Side chains at the interface of a minibinder and a DUF3024 protein

A phenylalanine set in a loop marks this site on a bacterial DUF3024 domain-containing protein, where nonpolar side chains lie among charged ones. The binder is a 69-residue minibinder. All structures and changes in binding described here are computed, not measured.

Target: MGFSEFEIKRYQMILDDFMESKRPPVEIRDELDIAYRIENQSVVIFEIRPEFQNPSSKIEIEVAKTTYVRTKNKWKLFWMRRDLKWHSYEPDLFSDSIEEVLSVIDKDENGCFWG

Starting binder: DAERRRWLRRIDALLAEARRFPPAPVRDIIRALQKARRFLAGGGNIEPQFMRKLLRWQRSFLDEPRRRQ

Predicted complex (target, then binder):
Amino acid sequence: MGFSEFEIKRYQMILDDFMESKRPPVEIRDELDIAYRIENQSVVIFEIRPEFQNPSSKIEIEVAKTTYVRTKNKWKLFWMRRDLKWHSYEPDLFSDSIEEVLSVIDKDENGCFWG
Amino acid sequence: DAERRRWLRRIDALLAEARRFPPAPVRDIIRALQKARRFLAGGGNIEPQFMRKLLRWQRSFLDEPRRRQ
Repeated sequence: MGFSEFEIKRYQMILDDFMESKRPPVEIRDELDIAYRIENQSVVIFEIRPEFQNPSSKIEIEVAKTTYVRTKNKWKLFWMRRDLKWHSYEPDLFSDSIEEVLSVIDKDENGCFWG
Repeated sequence: DAERRRWLRRIDALLAEARRFPPAPVRDIIRALQKARRFLAGGGNIEPQFMRKLLRWQRSFLDEPRRRQ
């Protein structure tokens, strides 16, 4: 089961603010952009960029996923590795809020999310 | 500033590499790099994380034509 309608609206407000501050300049977005989606009890952050040799087509490259673990009242953080699988982000596995998770992703102290 | 000049140098180095190939396989790589270059040279700002990502991605595209040649 996913988030309630009320929860989705709250998280969308937080995520939209984050994206407004973090998206690349409009002039560059056709070459690299970022977005999010809410999926069940998870938020996925991904990059959008042109497909090789087909620039009119865009591909989405998943970067980070955070899942609300209701029994812990905490957010678990995952990152995408080269094997194209989600891996637990061991340095900061759990955060108390979505805002804290976004801060961890933004700081990217270990280069796992943005490289 | 120094950071802007550093990014411009890295873009120019990658453009130079791309231009050693026939034009067709690298046309989109060159276009993307030139767009970023013009934006930066004109005083625009791109956060370092996106600059690194953009350059890494264009590098990976450049490696694809190398494998075919």

Each design makes changes to the parent, the best binder so far, and these carry forward only if it becomes the new parent.

Q: The binder's loop residue Ile46 rests on target Pro25 and Ile28, and Trp57 in helix 3 on target Arg49 and Ile59. Is Ile46Tyr + Trp57Asp predicted to bind more tightly than the starting binder?

A: No, far more weakly. The model cannot place it reliably. Losing the large indole surface is a plausible cause, but the two changes cannot be separated.

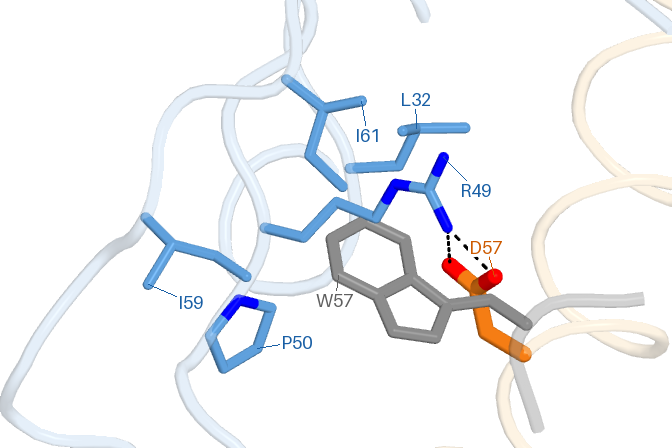
Trp57Asp near target Arg49 and Ile59, with the old side chain gray, the new one orange and target residues blue. In every panel, a dashed line is a polar contact in that particular model; the text follows the consensus of the predictions, so the two can differ.

Q: Binder Phe39 in helix 2 covers target Pro25, Glu27 and Ile28, while Arg68 in helix 3 hydrogen-bonds to target Gln53. Would Phe39Glu + Arg68Ser be expected to raise or lower binding?

A: Lower it greatly. No convincing complex forms. Glutamate would bring negative charge onto a nonpolar patch beside target Glu27, and losing the arginine may add to the cost.

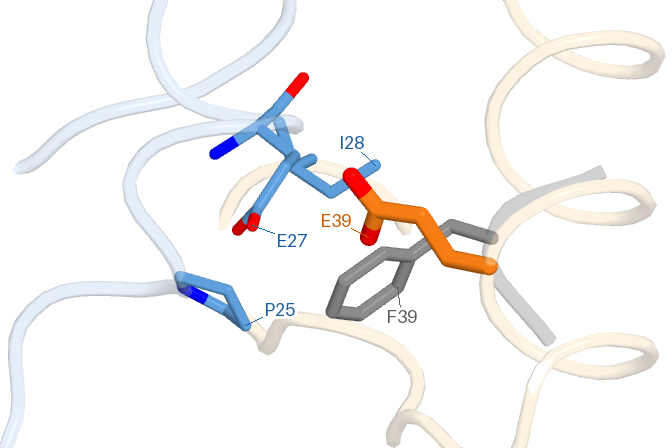
Phe39Glu laid onto the parent's pose, beside target Pro25, Glu27 and Ile28.

Q: In binder helix 3, Trp57 meets target Arg49 and Ile59, and Phe61 meets target Phe52. Does Trp57Tyr + Phe61Asp leave binding unchanged?

A: No, predicted binding goes up, and this becomes the parent. Tyr57 lies against target Leu32, Glu47, Arg49 and Ile61, hydrogen-bonding to Glu47. Asp61 still touches target Phe52 and adds a salt bridge to Arg49. Either polar interaction could explain the gain.

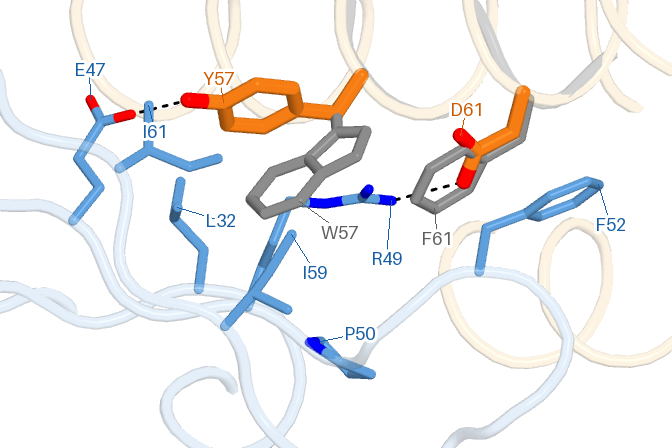
Trp57Tyr + Phe61Asp among target Leu32, Glu47, Arg49 and Phe52.

Q: In binder helix 3, Phe50 sits among target Lys22, Pro24, Leu32 and Ile34, while Leu54 grazes target Glu31 and Leu32. Is Phe50Leu + Leu54Phe likely to gain or lose affinity?

A: Neither; predicted affinity roughly holds. Leu50 keeps target Pro24 and Ile34, and Phe54 stays marginal. Binder Glu47 and Gln49 gain polar contacts with target Lys22, though that glutamate also nears the like charge of target Asp106. A smaller hydrophobe seems adequate in this combination.

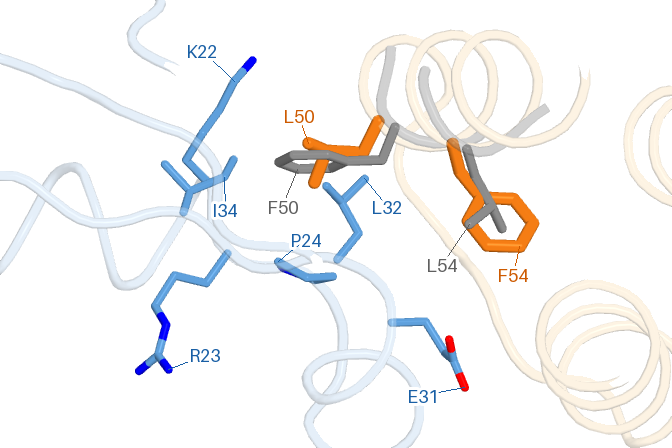
Phe50Leu + Leu54Phe beside target Pro24, Glu31, Leu32 and Ile34.

Q: In binder helix 2, Pro25 brushes target Phe52 and Gln53, and Phe39 covers target Pro25, Glu27 and Ile28. What does Pro25Asn + Phe39Lys do to affinity?

A: It lowers predicted affinity sharply, leaving no dependable binding mode. Phe39 has more packing to lose, making its replacement the likelier cause.

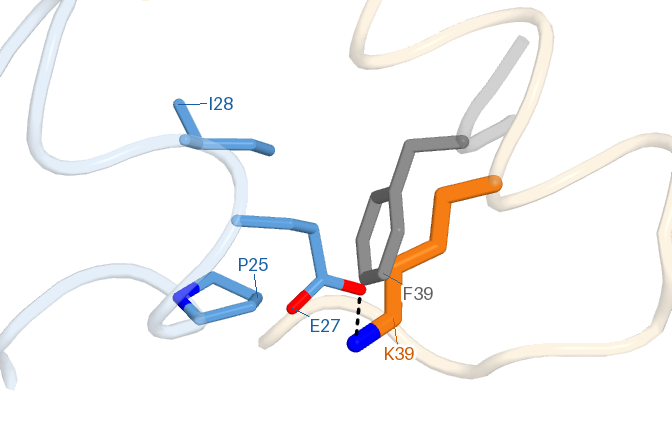
Phe39Lys beside target Pro25, Glu27 and Ile28.

Q: Binder Ala32 in helix 2 touches target Glu31, and Asp61 engages target Arg49 and Phe52. Does Ala32Leu + Asp61Asn bind more tightly than the parent?

A: No, modelled binding is weaker. Both positions keep their packing, but neutral Asn61 loses the salt bridge. Binder Lys35 also loses its bridge to target Glu31, perhaps crowded by the new leucine.

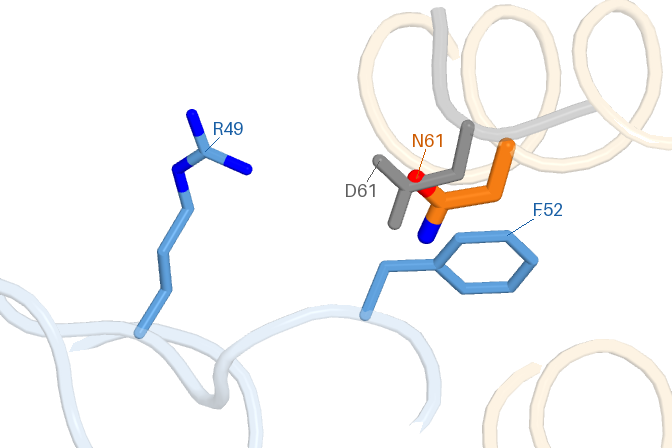
Asp61Asn beside target Arg49 and Phe52.

Q: Binder Lys35 in helix 2 forms salt bridges with target Asp30 and Glu31, and Phe50 fills the space by target Pro24, Leu32 and Ile34. Should Lys35His + Phe50Glu raise or lower binding?

A: A steep fall is predicted, with no reliable placement. Histidine is shorter than lysine and mostly neutral, and glutamate is costly to bury, so both may contribute.

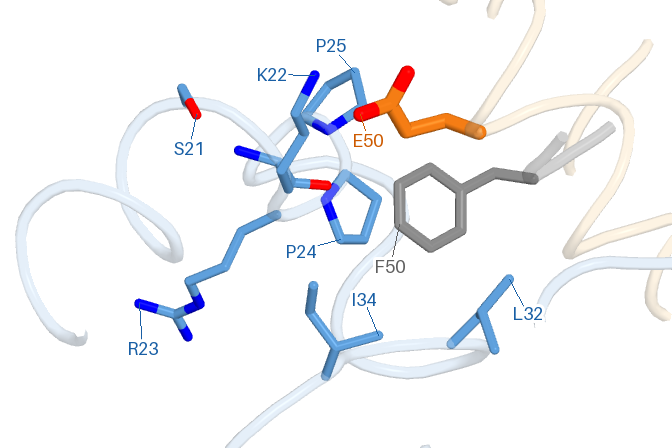
Phe50Glu among target Lys22, Pro24, Leu32 and Ile34.

Q: The binder's Phe39 ring lies across target Pro25, Glu27 and Ile28. Does Phe39Lys alone leave binding unchanged?

A: No, predicted binding drops greatly, and the complex is again uncertain. This change is damaging even without Pro25Asn. A possible pairing with target Glu27 apparently cannot replace the ring's nonpolar packing.

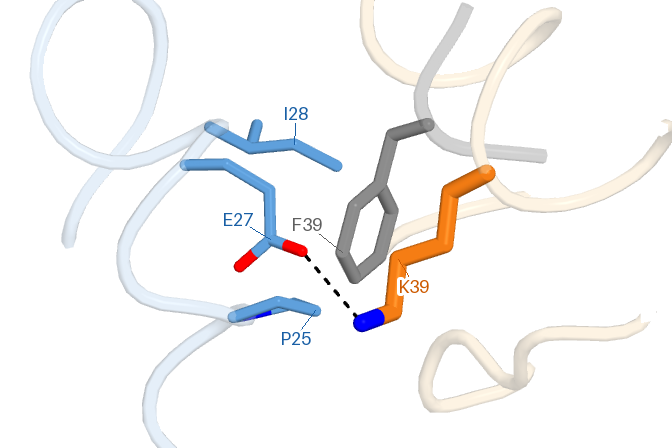
Phe39Lys with target Pro25, Glu27 and Ile28.

Q: Binder Ala32 touches target Glu31, while Tyr57 contacts target Leu32, Arg49 and Ile61 and hydrogen-bonds to Glu47. Is Ala32Leu + Tyr57Phe likely to gain or lose affinity?

A: It is expected to lose affinity. Phe57 keeps only target Arg49 and Ile61. The new leucine touches target Glu31, and binder Lys35 again loses its bridge there. That repetition suggests crowding at position 32, though the reduced contact at 57 may also matter.

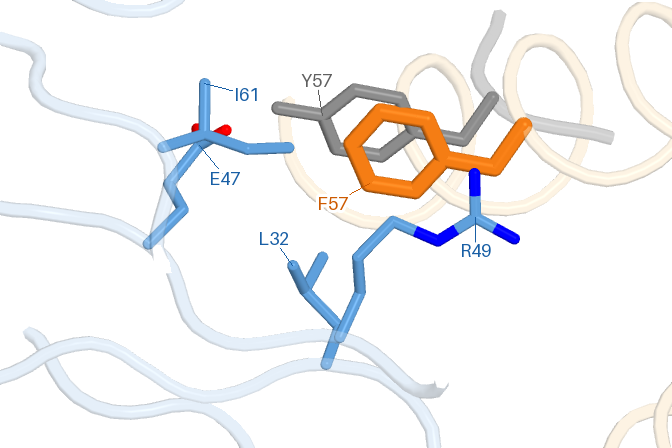
Tyr57Phe among target Leu32, Glu47, Arg49 and Ile61.

Q: Binder Arg31 in helix 2 forms a salt bridge with target Glu31, as Asp61 does with target Arg49. What does Arg31His + Asp61Leu do to affinity?

A: It lowers computed affinity. His31 scarcely reaches target Glu31, Leu61 keeps only target Phe52, and binder Tyr57 trades its hydrogen bond with target Glu47 for one to the Pro50 backbone. The lost charge pairs are the likely cost.

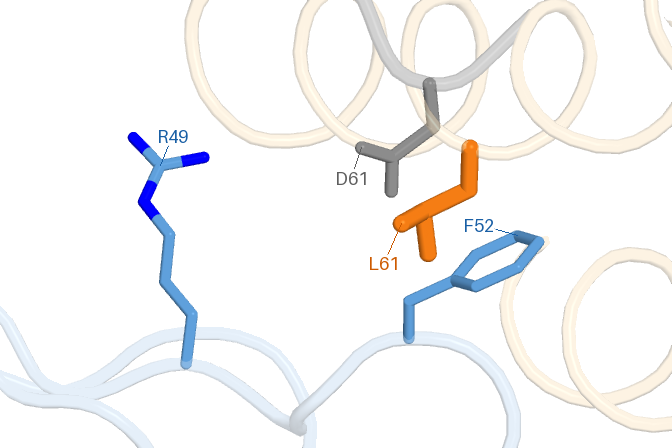
Asp61Leu beside target Arg49 and Phe52.

Q: Binder Lys35 pairs with target Asp30 and Glu31, and Leu54 skims target Glu31 and Leu32. Does Lys35Tyr + Leu54Trp bind more tightly than the parent?

A: No, predicted binding is much weaker, and no trustworthy arrangement emerges. Tyrosine cannot balance the target's acidic pair, and the bulky rings may not fit.

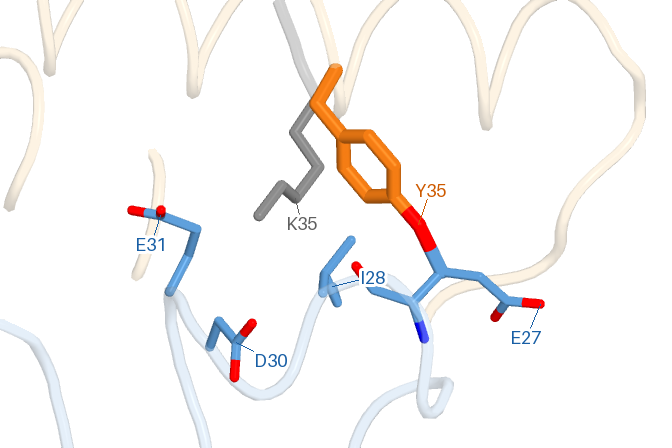
Lys35Tyr near target Glu27, Ile28, Asp30 and Glu31.

Q: Binder Pro25 makes only glancing contact with target Phe52 and Gln53. Would Pro25Glu be expected to raise or lower binding?

A: Lower it, most likely. Glu25 finds no steady partner, and the binder shifts. Its Ala24 and Asp28 gain hydrogen bonds to target Gln53, but Lys35 loses its bridge to target Glu31 and Tyr57 leaves target Leu32. The cost therefore seems indirect.

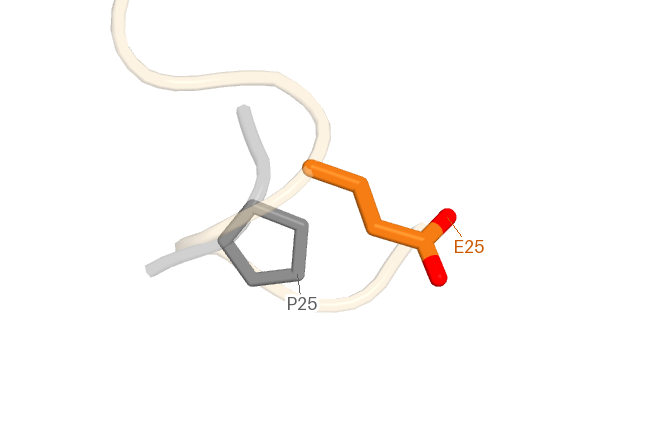
Pro25Glu with the parent laid onto the new pose and no target residue near enough to draw.

Q: Binder Ala32 rests on target Glu31, and Gln58 in helix 3 just reaches target Arg49. Does Ala32Thr + Gln58Asp leave binding unchanged?

A: No, modelled binding goes down. Thr32 adds a hydrogen bond to target Glu31, but Asp58 makes no lasting contact, and binder Tyr57 loses its packing on target Leu32 and hydrogen bond to Glu47. Those losses may outweigh the new bonding.

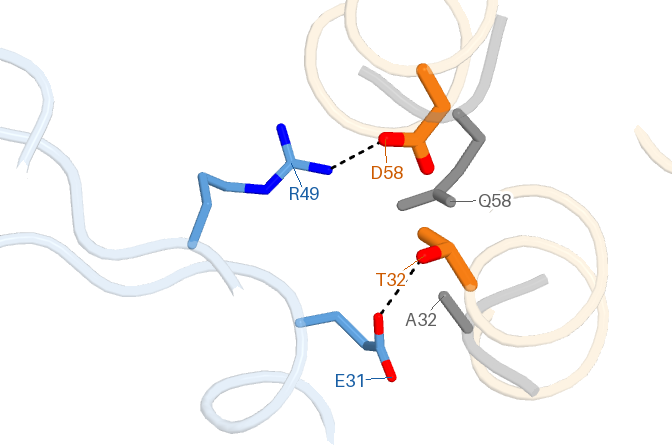
Ala32Thr + Gln58Asp with target Glu31 and Arg49.

Q: In binder helix 2, Asp28 leans on target Pro55 and Ile29 on target Phe52. Is Asp28Gln + Ile29Met likely to gain or lose affinity?

A: A loss is predicted. Gln28 keeps target Pro55, but Met29 has no stable contact, and binder Tyr57 loses packing against target Leu32 and Glu47. Flexible methionine may support this edge less well than branched isoleucine, though neither change is tested alone.

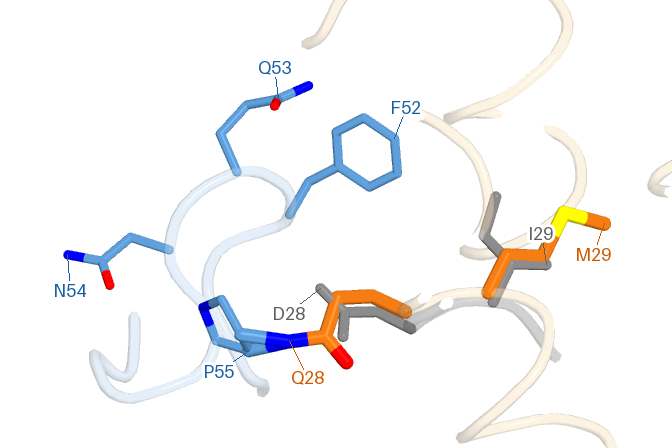
Asp28Gln + Ile29Met beside target Phe52, Gln53, Asn54 and Pro55.

Q: Binder Phe50 nestles among target Lys22, Pro24, Leu32 and Ile34, and Leu54 brushes target Glu31 and Leu32. What does Phe50Glu + Leu54Phe do to affinity?

A: It lowers predicted affinity steeply, and the binder cannot be placed with any certainty. The same Leu54Phe is tolerated alongside Leu50, which points to the glutamate. A charge probably suits this largely nonpolar patch poorly.

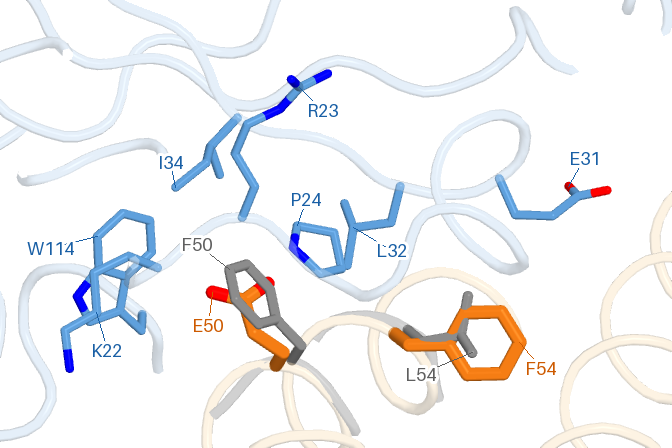
Phe50Glu + Leu54Phe laid onto the parent's pose, beside target Pro24, Glu31, Leu32 and Ile34.

Q: Binder Tyr57 sits among target Leu32, Glu47, Arg49 and Ile61, hydrogen-bonded to Glu47. Does Tyr57Trp bind more tightly than the parent?

A: Yes, predicted binding is much tighter, giving a new parent. Trp57 touches the same residues without the hydrogen bond, suggesting that a broad ring matters more than a hydroxyl. Binder Pro25 and Asp28 also gain hydrogen bonds to target Gln53. Only Phe61Asp now differs from the start, so the earlier gain probably comes from that change, despite the tyrosine.

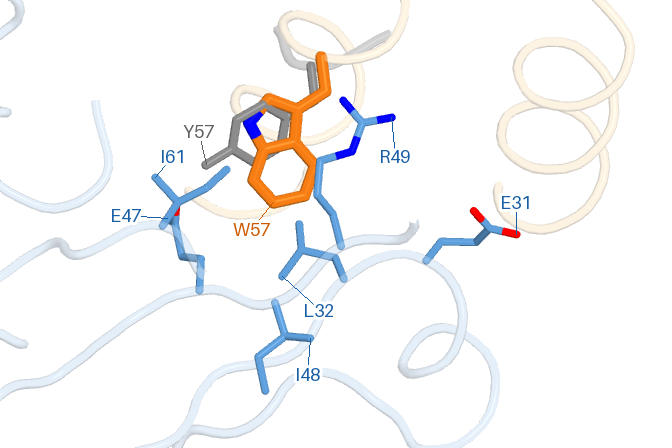
Tyr57Trp among target Leu32, Glu47, Arg49 and Ile61.

Q: The backbone of binder Pro25 hydrogen-bonds to target Gln53, and Pro65 in helix 3 touches target Phe52. Would Pro25Ala + Pro65Val be expected to raise or lower binding?

A: Raise it, most likely, and this design becomes the parent. Ala25 and Val65 keep those contacts, while target Phe52 gains binder Arg68 and loses binder Asp28 and Ile29. The contacts do not clearly explain the improvement. Removing proline may favor more regular helices, but neither change can be credited alone.

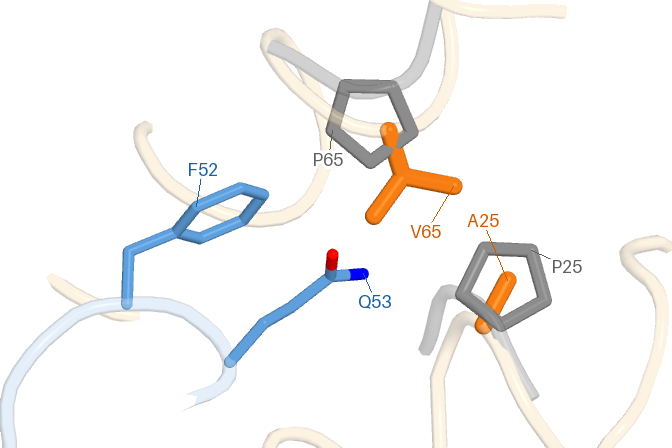
Pro25Ala + Pro65Val beside target Phe52 and Gln53.

Q: Binder Leu54 lightly touches target Glu31 and Leu32, and Arg68 lies against target Phe52. Does Leu54Asn + Arg68Met leave binding unchanged?

A: No, modelled binding goes down by a wide margin. Asn54 stays peripheral and Met68 keeps target Phe52, but binder Lys35 loses its bridge to target Glu31 and Phe39 leaves target Ile28. These shifts only partly explain so large a drop; asparagine, a poor helix former, may also unsettle helix 3.

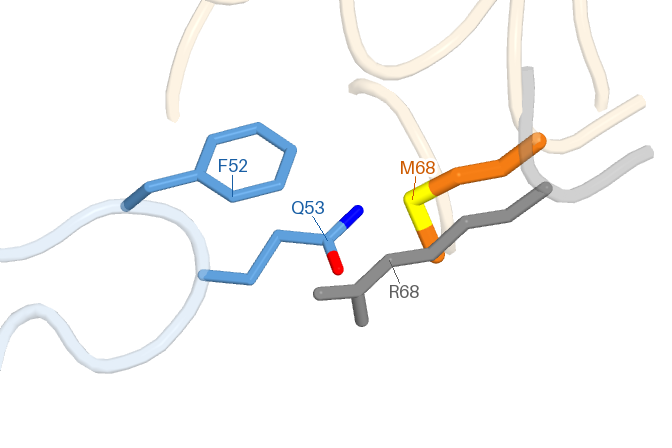
Arg68Met beside target Phe52 and Gln53.

Q: Binder Ile46 touches target Ile28, and Trp57 spans target Leu32, Glu47, Arg49 and Ile61. Is Ile46Trp + Trp57Gln likely to gain or lose affinity?

A: Its computed affinity falls sharply. Trp46 reaches target Pro24, Pro25 and Ile28, but Gln57 retains only target Arg49, to which it hydrogen-bonds. Extra packing from the loop apparently cannot make up for the indole lost at 57.

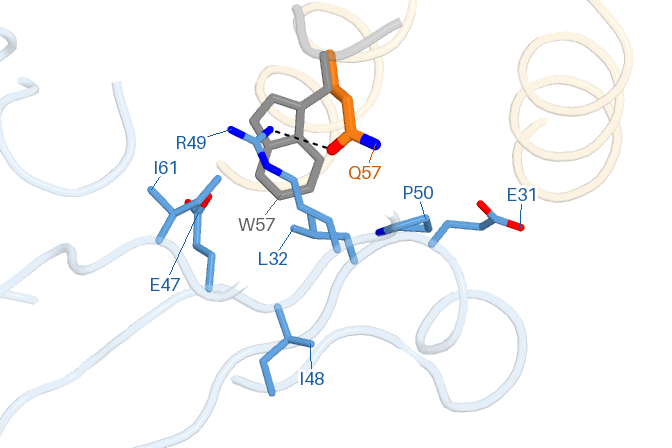
Trp57Gln among target Leu32, Glu47, Arg49 and Ile61.

The best design is the start with Pro25Ala + Phe61Asp + Pro65Val, and its predicted binding is far better.

Final binder: DAERRRWLRRIDALLAEARRFPPAAVRDIIRALQKARRFLAGGGNIEPQFMRKLLRWQRSDLDEVRRRQ

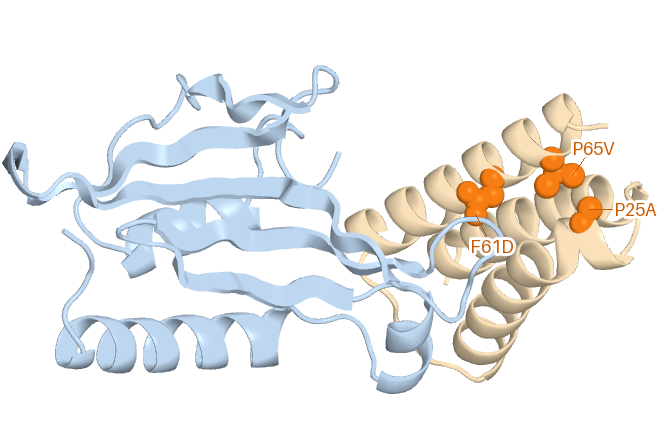
The final complex, with the target pale blue, the binder pale orange and side chains that differ from the start as orange spheres.

The predictions favor a binder with hydrophobic anchors: Phe39 over target Pro25 and Ile28, phenylalanine or perhaps leucine at 50 against target Pro24 and Ile34, and Trp57 across target Leu32, Glu47, Arg49 and Ile61. Around these they favor complementary charges, with binder Arg31 and Lys35 facing the target's acidic Asp30 and Glu31 patch, and binder Asp61 facing target Arg49. They also lean toward a small alanine at binder position 32, nonpolar residues at 29 and 54, and Ala25 together with Val65 in place of the prolines. They argue against charged or small polar residues at the anchors, against giving up the salt bridges, and against trading broad packing for a hydrogen bond.